The starting design is an antibody Fv modelled against a bacterial glutaredoxin, a small redox protein.

Target: MPPVVIYTTAWCPYCIRAKQLLQRKGVDFQEIACDGKPELRAELARKAGSTTVPQIWIGETHVGGCDDLHALERAGKLDALLSA

Starting design: VH: EVQLQQSGAELVRPGASVKLSCTASGFSVKLYVMHWVKQRPEQGLEWIGRILPLNGLIEYDPSFQGKATITADTSSNTAYLELSSLTSEDTAVYYCTRYDHYDPFTEIYWGQGTSVTVSS VL: DIQMTQSPASLSASVGETVTITCRASGNIGNDLAWYQQKQGKSPQLLVYNANKLDDGVPSRFSGSGSGTQYSLKINSLQPEDFGSYYCQHYDEDGRFTFGGGTKLEVK

Computed backbone of the complex, before any changes:
């Protein structure tokens, strides 16, 4: 099962919704809280091309944000990524 | 369509309290951060605070701590701003706003504003 | 906390002129800056987000630029409807709002 990482902040409603989807899938994801940590936002800009949250990785695959995660679920592709 | 409809103008006496409302349509107030902003006549915009009803977070600018109380009622899809111990310095237009920042978009919606006049 | 210093506080210009309004942040804010126009008696209206992205429907004579701590809003060839107040806004990593002091753009 690939590692799942999500970058979040406390006041981010899209982060909460993305985590809820991953939790419904039974995923043991790693949350990286970016609140008050500008170095993590800079890392996010380098890795994702965006400083916004959420940002989600499944293994080496950069999924993107909340809308991207839900799009994978609607397309029936999320379970396959999680099982790889 | 996202809309924020604010309550009507208020004329209030010094020392009283007032509760302003901001009713949302096109989205659930439970799922988004709602902000309140103050604008005194001929002055700039001051952030009052915000609420995220989904997880119960409420935050105020330090200058509004004790002055402002922000609440939400998810069943009526309405956010509220209560201002206490009113003085002439509270005479202003008050805006509610929903601000979303996520890649690639920033989406911002403002209510039309509520004028509060504190008569001395 | 980030402080936003906006200048000038007021500006007089004629239709057809080009004007520039600036904001300085007290620390690096990256792209987390917006510009608003506010007409008297109306709510603020978004012009620019993410420092340099025009909101839908905003005329191309508006442009935002800058990075780090220095940001500008440029209005080419002013039109009569462009007079009013302008504000920059920073949102921090927590999504808080910080506004510049505003610029009143008046017809000369």
């Amino acid at each position: 099962m690939p590692p799942v990482v999500i970058y979040t902040t406390a006041w981010c409603p899209y982060c909460i919704r993305a985590k809820q989807l991953l939790q419904r899938k039974g995923v043991d994801f790693q949350e990286i809280a970016c609140d008050g940590k500008p170095e993590l936002r800079a890392e996010l800009a380098r890795k994702a091309g965006s400083t916004t949250v959420p940002q989600i990785w499944i293994g080496e695959t950069h999924v993107g944000g909340c809308d991207d995660l839900h799009a994978l679920e609607r397309a029936g592709k999320l379970d396959a990524l999680l099982s790889a | 369509e996202v809309q924020l409809q604010q309550s009507g103008a208020e004329l209030v006496r010094p020392g009283a309290s007032v509760k302003l409302s901001c009713t949302a349509s096109g989205f659930s107030v439970k799922l988004y951060v709602m902000h309140w902003v103050k604008q005194r006549p001929e002055q700039g915009l001051e952030w009052i605070g915000r609420i995220l009803p989904l997880n119960g977070l409420i935050e105020y600018d330090p200058s509004f701590q004790g002055k402002a109380t922000i609440t939400a009622d998810t069943s009526s899809n309405t956010a509220y701003l209560e201002l206490s111990s009113l003085t002439s310095e509270d005479t202003a237009v008050y805006y509610c706003t929903r601000y979303d920042h996520y890649d690639p978009f920033t989406e911002i919606y403002w209510g039309q504003g509520t004028s509060v006049t504190v008569s001395s | 906390d980030i402080q936003m210093t906006q200048s000038p506080a007021s500006l007089s210009a004629s239709v057809g002129e080009t004007v520039t309004i600036t904001c300085r942040a007290s620390g690096n804010i990256g792209n987390d800056l917006a510009w608003y126009q506010q007409k008297q008696g109306k709510s603020p209206q978004l012009l620019v987000y993410n420092a340099n992205k025009l909101d839908d429907g905003v005329p191309s004579r508006f442009s935002g630029s800058g990075s780090g701590t220095q940001y500008s809003l440029k209005i080419n060839s002013l039109q009569p409807e462009d007079f009013g107040s302008y504000y920059c806004q920073h949102y921090d990593e927590d999504g808080r709002f910080t506004f510049g002091g505003g610029t009143k753009l008046e017809v000369k």

Residues are numbered sequentially along each chain; H: and L: mark the antibody's heavy and light chains, and unprefixed residues belong to the target. All structures and outcomes here are computed, and none has been tested by experiment.

The heavy chain makes most of the contacts. H:Val33, H:Arg50, H:Leu52, H:Leu57 and H:Glu59 gather around Trp11 in a target loop, while H:Leu52, H:Leu54 and H:Asn55 meet Ile16 on the adjoining helix. H:Tyr102 rests against Tyr14. In the light chain, L:Glu93 forms a backbone hydrogen bond with Arg41, and L:Asp94 lies near the similarly charged Asp35.

## Trial 1

H:L52F/H:Y102H changes the CDR-H2 leucine touching Trp11 and Ile16 and the CDR-H3 tyrosine touching Tyr14. Computed binding goes up, and both mutations are kept. H:His102 still meets Tyr14, while H:Phe52 adds Cys12 and Pro13 to the leucine's contacts. The broader ring plausibly covers this nonpolar patch better, although the two mutations are not separated.

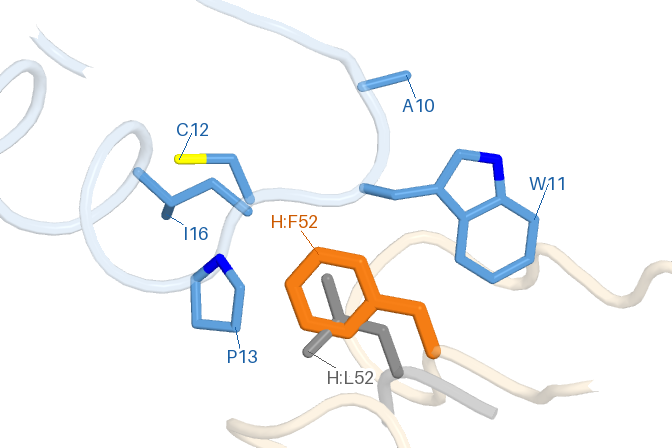
H:L52F beside Trp11, Cys12, Pro13 and Ile16, with the old side chain gray, the new one orange and target residues blue. In every panel, a dashed line is a polar contact in that particular model; the discussion ignores those that don't recur across predictions.

## Trial 2

H:F52G removes the ring that spans Trp11, Cys12, Pro13 and Ile16. The variant ranks far lower, with no reliable placement on the target. Because this is the only mutation, it suggests that the interface depends on side-chain packing here, though glycine may also loosen the loop.

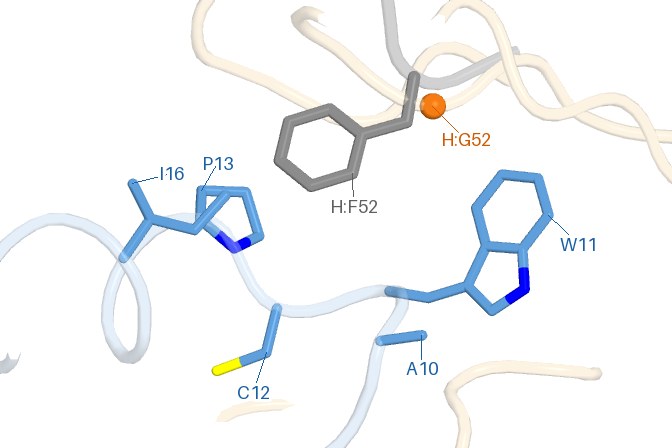
H:F52G laid onto the earlier design's pose, near Trp11, Pro13 and Ile16.

## Trial 3

H:I51L/H:L54Y/H:L57W/L:D32E alters an isoleucine grazing Trp11, the leucine on Ile16, the leucine on Ala10 and Trp11, and a CDR-L1 aspartate without a steady partner. Predicted binding drops sharply, and the pose becomes uncertain. Two new aromatic rings may overcrowd CDR-H2.

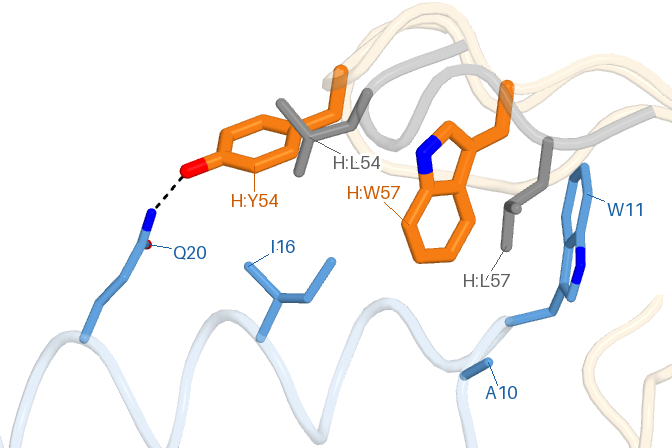
H:L57W and H:L54Y with Ala10, Trp11, Ile16 and Gln20.

## Trial 4

H:F52L/H:N55R/H:L57V/H:I58H restores leucine at H:52 and replaces H:Asn55, now hydrogen-bonded to the Ala10 backbone, along with H:Leu57 on Ala10 and Trp11 and H:Ile58 at the edge of Trp11. This is expected to be a much weaker binder, and no dependable complex emerges. Shrinking two hydrophobic side chains together may leave Trp11 poorly covered.

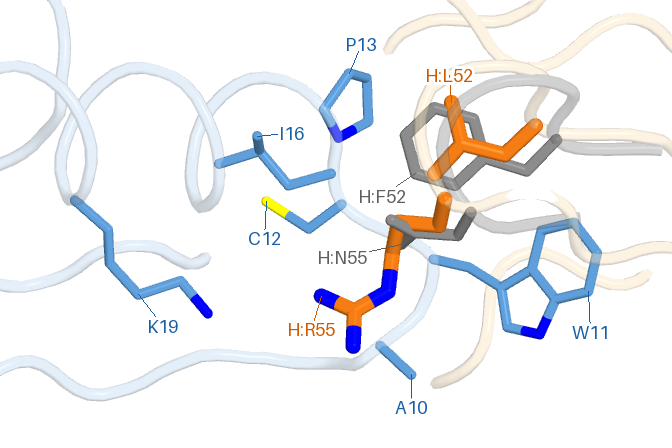
H:F52L and H:N55R with Ala10, Trp11, Pro13 and Ile16.

## Trial 5

H:L31I/H:Y32W/H:F52Y/L:D94V changes the phenylalanine, the aspartate near Asp35 and two CDR-H1 residues: H:Leu31, which brushes Pro13 and Arg17, and H:Tyr32, which hydrogen-bonds to Arg17. The design ranks lower. H:Trp32 lies against Pro13 and Tyr14 without that bond, and H:Tyr52 loses Cys12. L:Val94 packs against Thr9 and Asp35, while Arg41 trades its bond with L:Glu93 for one with the L:Ile29 backbone and a salt bridge with L:Asp32. The losses may outweigh the relief of charge repulsion.

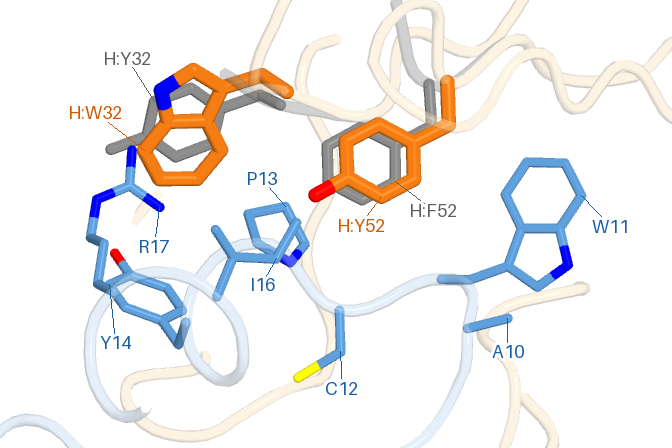
H:F52Y and H:Y32W with Trp11, Cys12, Pro13, Tyr14 and Arg17.

## Trial 6

H:Y32F/H:R50V removes the hydroxyl from the tyrosine bonded to Arg17 and shortens the arginine lying against Trp11. Computed binding falls steeply, leaving no trustworthy pose. Either loss could matter, since phenylalanine offers no side-chain hydrogen bond and valine lacks arginine's reach along an indole ring.

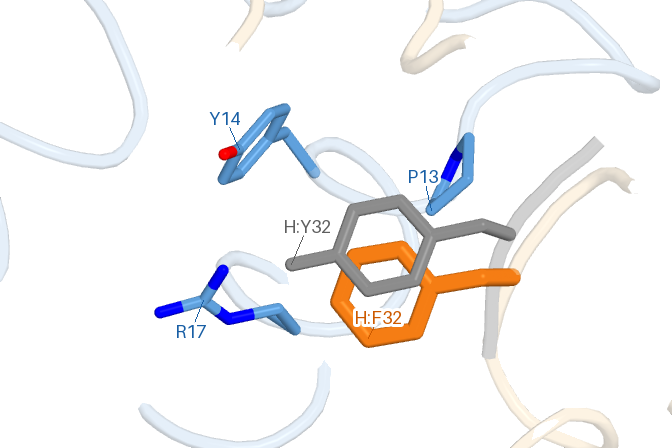
H:Y32F with Pro13, Tyr14 and Arg17.

## Trial 7

H:I51M/H:N55Y/L:E93R replaces the isoleucine grazing Trp11, the asparagine bonded to Ala10 and the CDR-L3 glutamate engaging Arg41. The result is expected to be a weaker binder. H:Met51 remains marginal, H:Tyr55 exchanges the Ala10 bond for contact with Ile16, and H:His102 gains a hydrogen bond to Tyr14. L:Arg93 puts a positive charge beside Arg41, a likely source of repulsion.

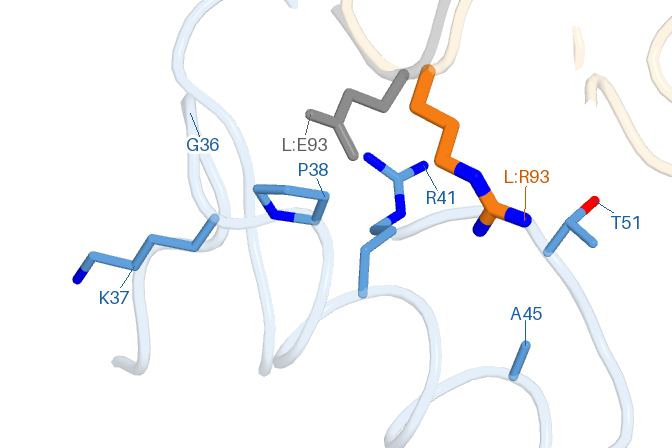
L:E93R with Pro38, Arg41 and Thr51.

## Trial 8

H:N55H/H:L57W/H:E59Q/H:E107P changes the asparagine bonded to Ala10, two residues lining Trp11 and a CDR-H3 glutamate just reaching Tyr14. It ranks much lower and cannot be placed with confidence. Tryptophan at H:57, shared with trial 3, may be too bulky, but proline could also distort CDR-H3.

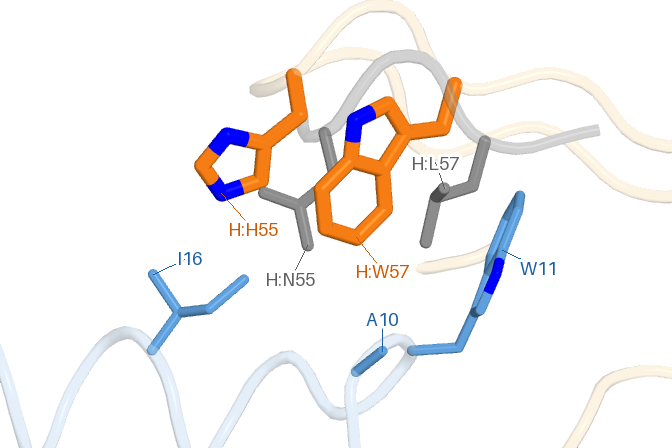
H:L57W and H:N55H with Ala10, Trp11 and Ile16.

## Trial 9

H:L31E/H:Y32K/H:E59R/L:D94E acts on the two CDR-H1 residues near Arg17, the glutamate against Trp11 and the aspartate near Asp35. Computed binding goes down heavily, and the binding mode is unresolved. Lysine could repel Arg17, and the charge reversal at H:59 could disturb the surroundings of Trp11.

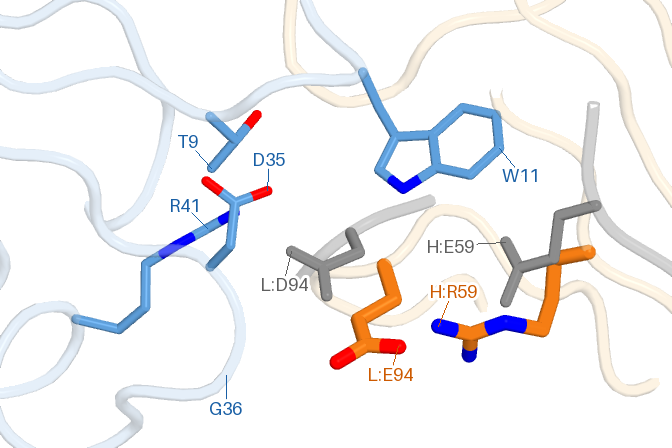
L:D94E and H:E59R with Trp11, Asp35 and Arg41.

## Trial 10

H:F52I/H:N55M/H:I58M replaces the ring spanning Trp11 to Ile16, the asparagine bonded to Ala10 and the isoleucine bordering Trp11. A far weaker binder is expected, with no convincing pose. Isoleucine is hydrophobic, but its branched shape may be a poor substitute for a flat ring.

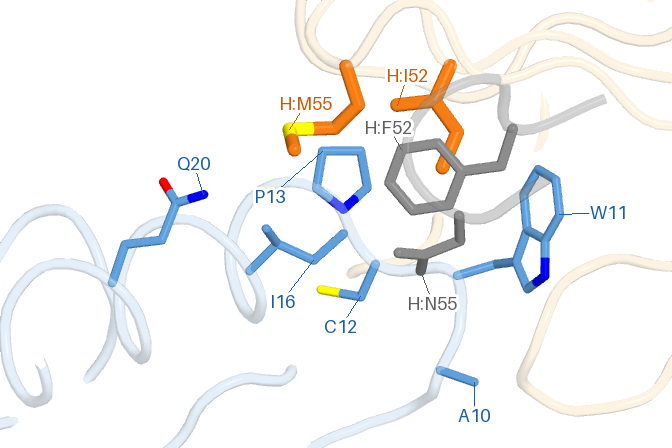
H:F52I and H:N55M with Ala10, Trp11, Pro13 and Ile16.

## Trial 11

H:V33Y enlarges the CDR-H1 valine that sits against Trp11 and Pro13. The variant ranks far lower and finds no well-defined position. This single mutation suggests that the space fits a small hydrophobic side chain and has no room for tyrosine.

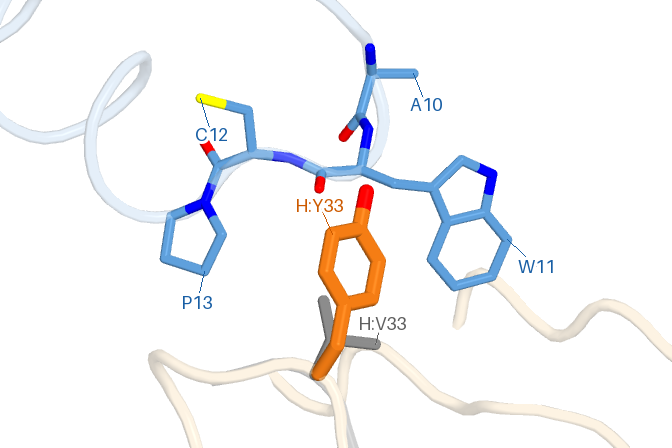
H:V33Y laid onto the earlier design's pose, near Trp11 and Pro13.

## Trial 12

H:Y32W/H:L57R/H:D100W/L:D94L replaces the tyrosine bonded to Arg17, the leucine on Ala10 and Trp11, a CDR-H3 aspartate against Tyr14 and the aspartate near Asp35. Computed binding goes down. H:Trp100 reaches everything from Trp11 to Tyr14, H:Arg57 keeps the leucine's partners, and L:Leu94 touches Asp35. However, H:Trp32 meets Arg17 without a hydrogen bond, and H:His101 loses its packing against Thr52. The added bulk apparently does not compensate.

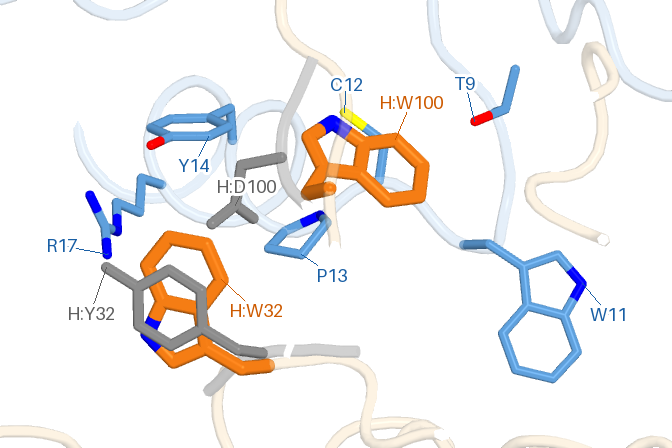
H:D100W and H:Y32W with Trp11, Pro13, Tyr14 and Arg17.

## Trial 13

H:L54I swaps the leucine on Ile16 for its isomer. The design ranks higher and becomes the best design so far. H:Ile54 keeps the same partner, H:Phe52 now also reaches Ala10, and L:Glu93 loses its backbone bond to Arg41. Branching closer to the backbone may seat CDR-H2 more snugly.

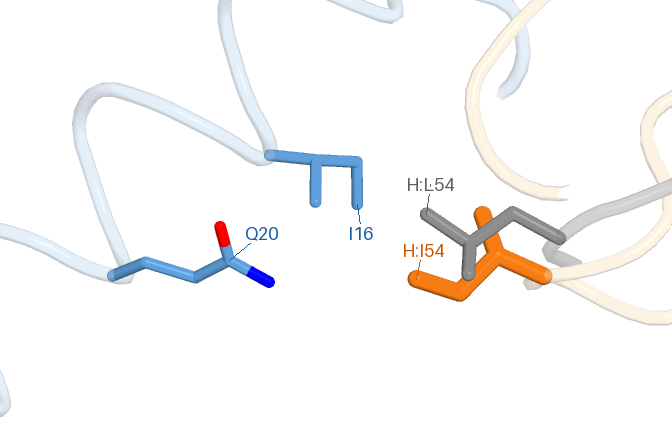
H:L54I with Ile16 and Gln20.

## Trial 14

H:H102V puts valine in place of the histidine against Tyr14. It is expected to be a weaker binder. Valine still touches Tyr14, but H:Glu107 loses a hydrogen bond to that residue, and H:Tyr32 shifts its packing from Pro13 to Arg17. A ring at H:102 may help hold this arrangement together.

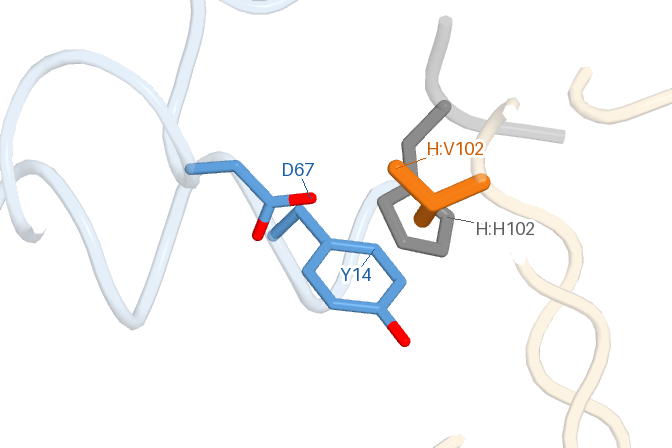
H:H102V with Tyr14 and Asp67.

## Trial 15

H:S28T/H:N55A/H:H101D/L:D32K changes the asparagine bonded to Ala10, a histidine grazing Thr52, and H:Ser28 and L:Asp32, which have no steady partners. Computed binding goes up, and all four mutations are carried forward. L:Lys32 gains a hydrogen bond to Thr51, a possible contributor, while H:Thr28 and H:Asp101 contact little or nothing. Neither H:Ala55 nor H:Phe52 holds Ala10, so the asparagine's bond appears dispensable in this combination.

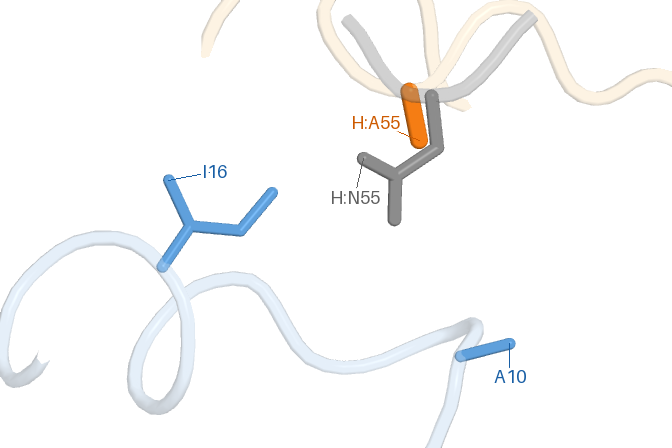
H:N55A with Ala10 and Ile16.

## Trial 16

H:L31D/H:I58L/H:F105K replaces a leucine brushing Pro13, the isoleucine bordering Trp11 and a CDR-H3 phenylalanine against Asp67. The variant is expected to be a stronger binder and is now the best design so far. H:Asp31 lightly touches Pro13 and Arg17, H:Leu58 stays peripheral, H:Lys105 has no steady contact, and H:Asp103 gains a hydrogen bond to Thr52. That bond and the negative charge near Arg17 may both help, though no mutation is isolated.

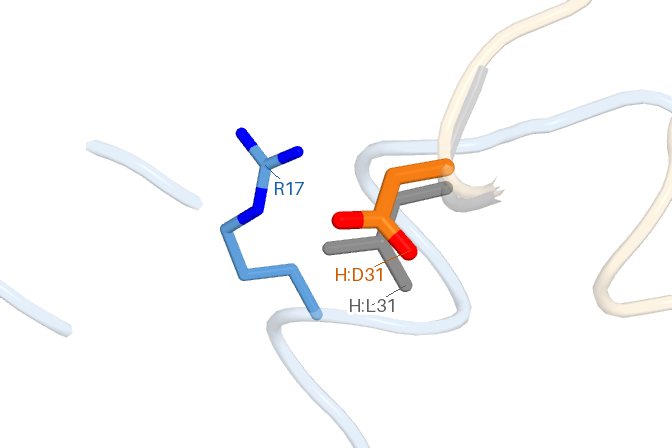
H:L31D with Arg17.

## Trial 17

H:F52L/H:L58Y/H:D101S/L:D94H changes the phenylalanine, the leucine bordering Trp11, an aspartate skimming Thr51 to Val53 and the aspartate near Asp35. It ranks far lower. H:Leu52 loses Cys12 and Ile16, H:Ser101 makes no steady contact, and H:Tyr32 lets go of Pro13, Tyr14 and Arg17. New contacts, including hydrogen bonds from the H:Asp31 backbone to Arg17 and from H:His102 to Thr9, seem unable to offset the weakened core.

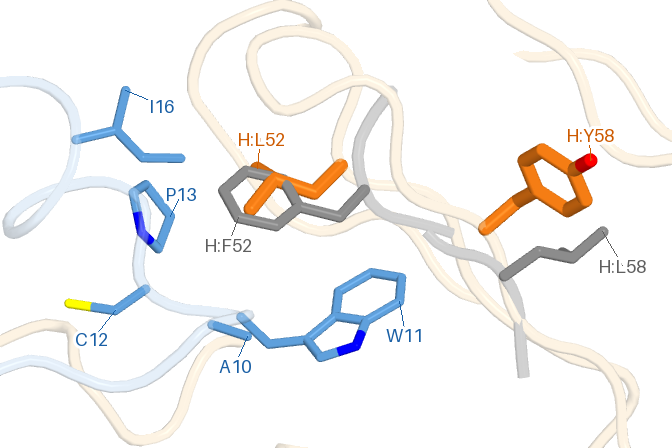
H:F52L and H:L58Y with Trp11, Cys12, Pro13 and Ile16.

## The final design

The best design overall comes from trial 16 and combines the mutations of trials 1, 13, 15 and 16. It ranks far higher than the start and has a confidently predicted interface.

Final design: VH: EVQLQQSGAELVRPGASVKLSCTASGFTVKDYVMHWVKQRPEQGLEWIGRIFPIAGLLEYDPSFQGKATITADTSSNTAYLELSSLTSEDTAVYYCTRYDDHDPKTEIYWGQGTSVTVSS VL: DIQMTQSPASLSASVGETVTITCRASGNIGNKLAWYQQKQGKSPQLLVYNANKLDDGVPSRFSGSGSGTQYSLKINSLQPEDFGSYYCQHYDEDGRFTFGGGTKLEVK

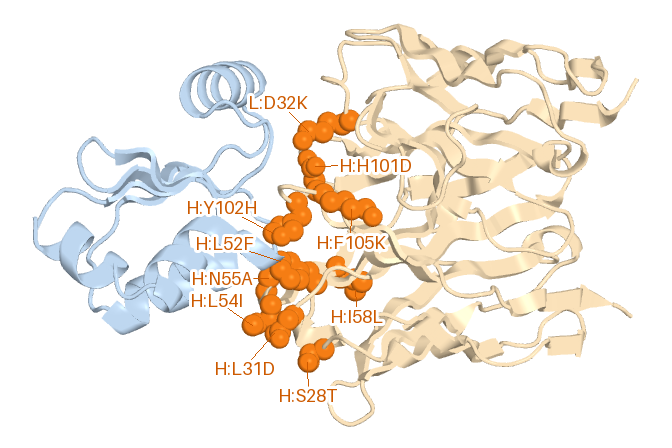
The whole final complex, with the target pale blue, the binder pale orange and side chains that differ from the start as orange spheres.

The predictions favor a closely fitted cover over Trp11, Cys12, Pro13 and Ile16: phenylalanine at H:52, a small valine at H:33 and isoleucine at H:54, with H:Arg50, H:Leu57 and H:Glu59 lining Trp11. Beside this patch, they favor polar rings, with H:Tyr32 bonding to Arg17 and H:His102 resting on Tyr14 and bonding to Asp67. Further hydrogen bonds line the rim, from H:Glu107 to Tyr14, H:Asp103 to Ser50 and Thr52, and L:Lys32 to Thr51.

Single mutations argue against stripping the side chain from H:52, placing a large ring at H:33 or using valine at H:102. Combined mutations give more tentative warnings against tryptophan at H:32 or H:57 and positive charges facing Arg17 or Arg41. L:Asp94 remains close to Asp35, but every replacement accompanies other mutations in a lower-ranked design, so the value of removing that repulsion is still unknown.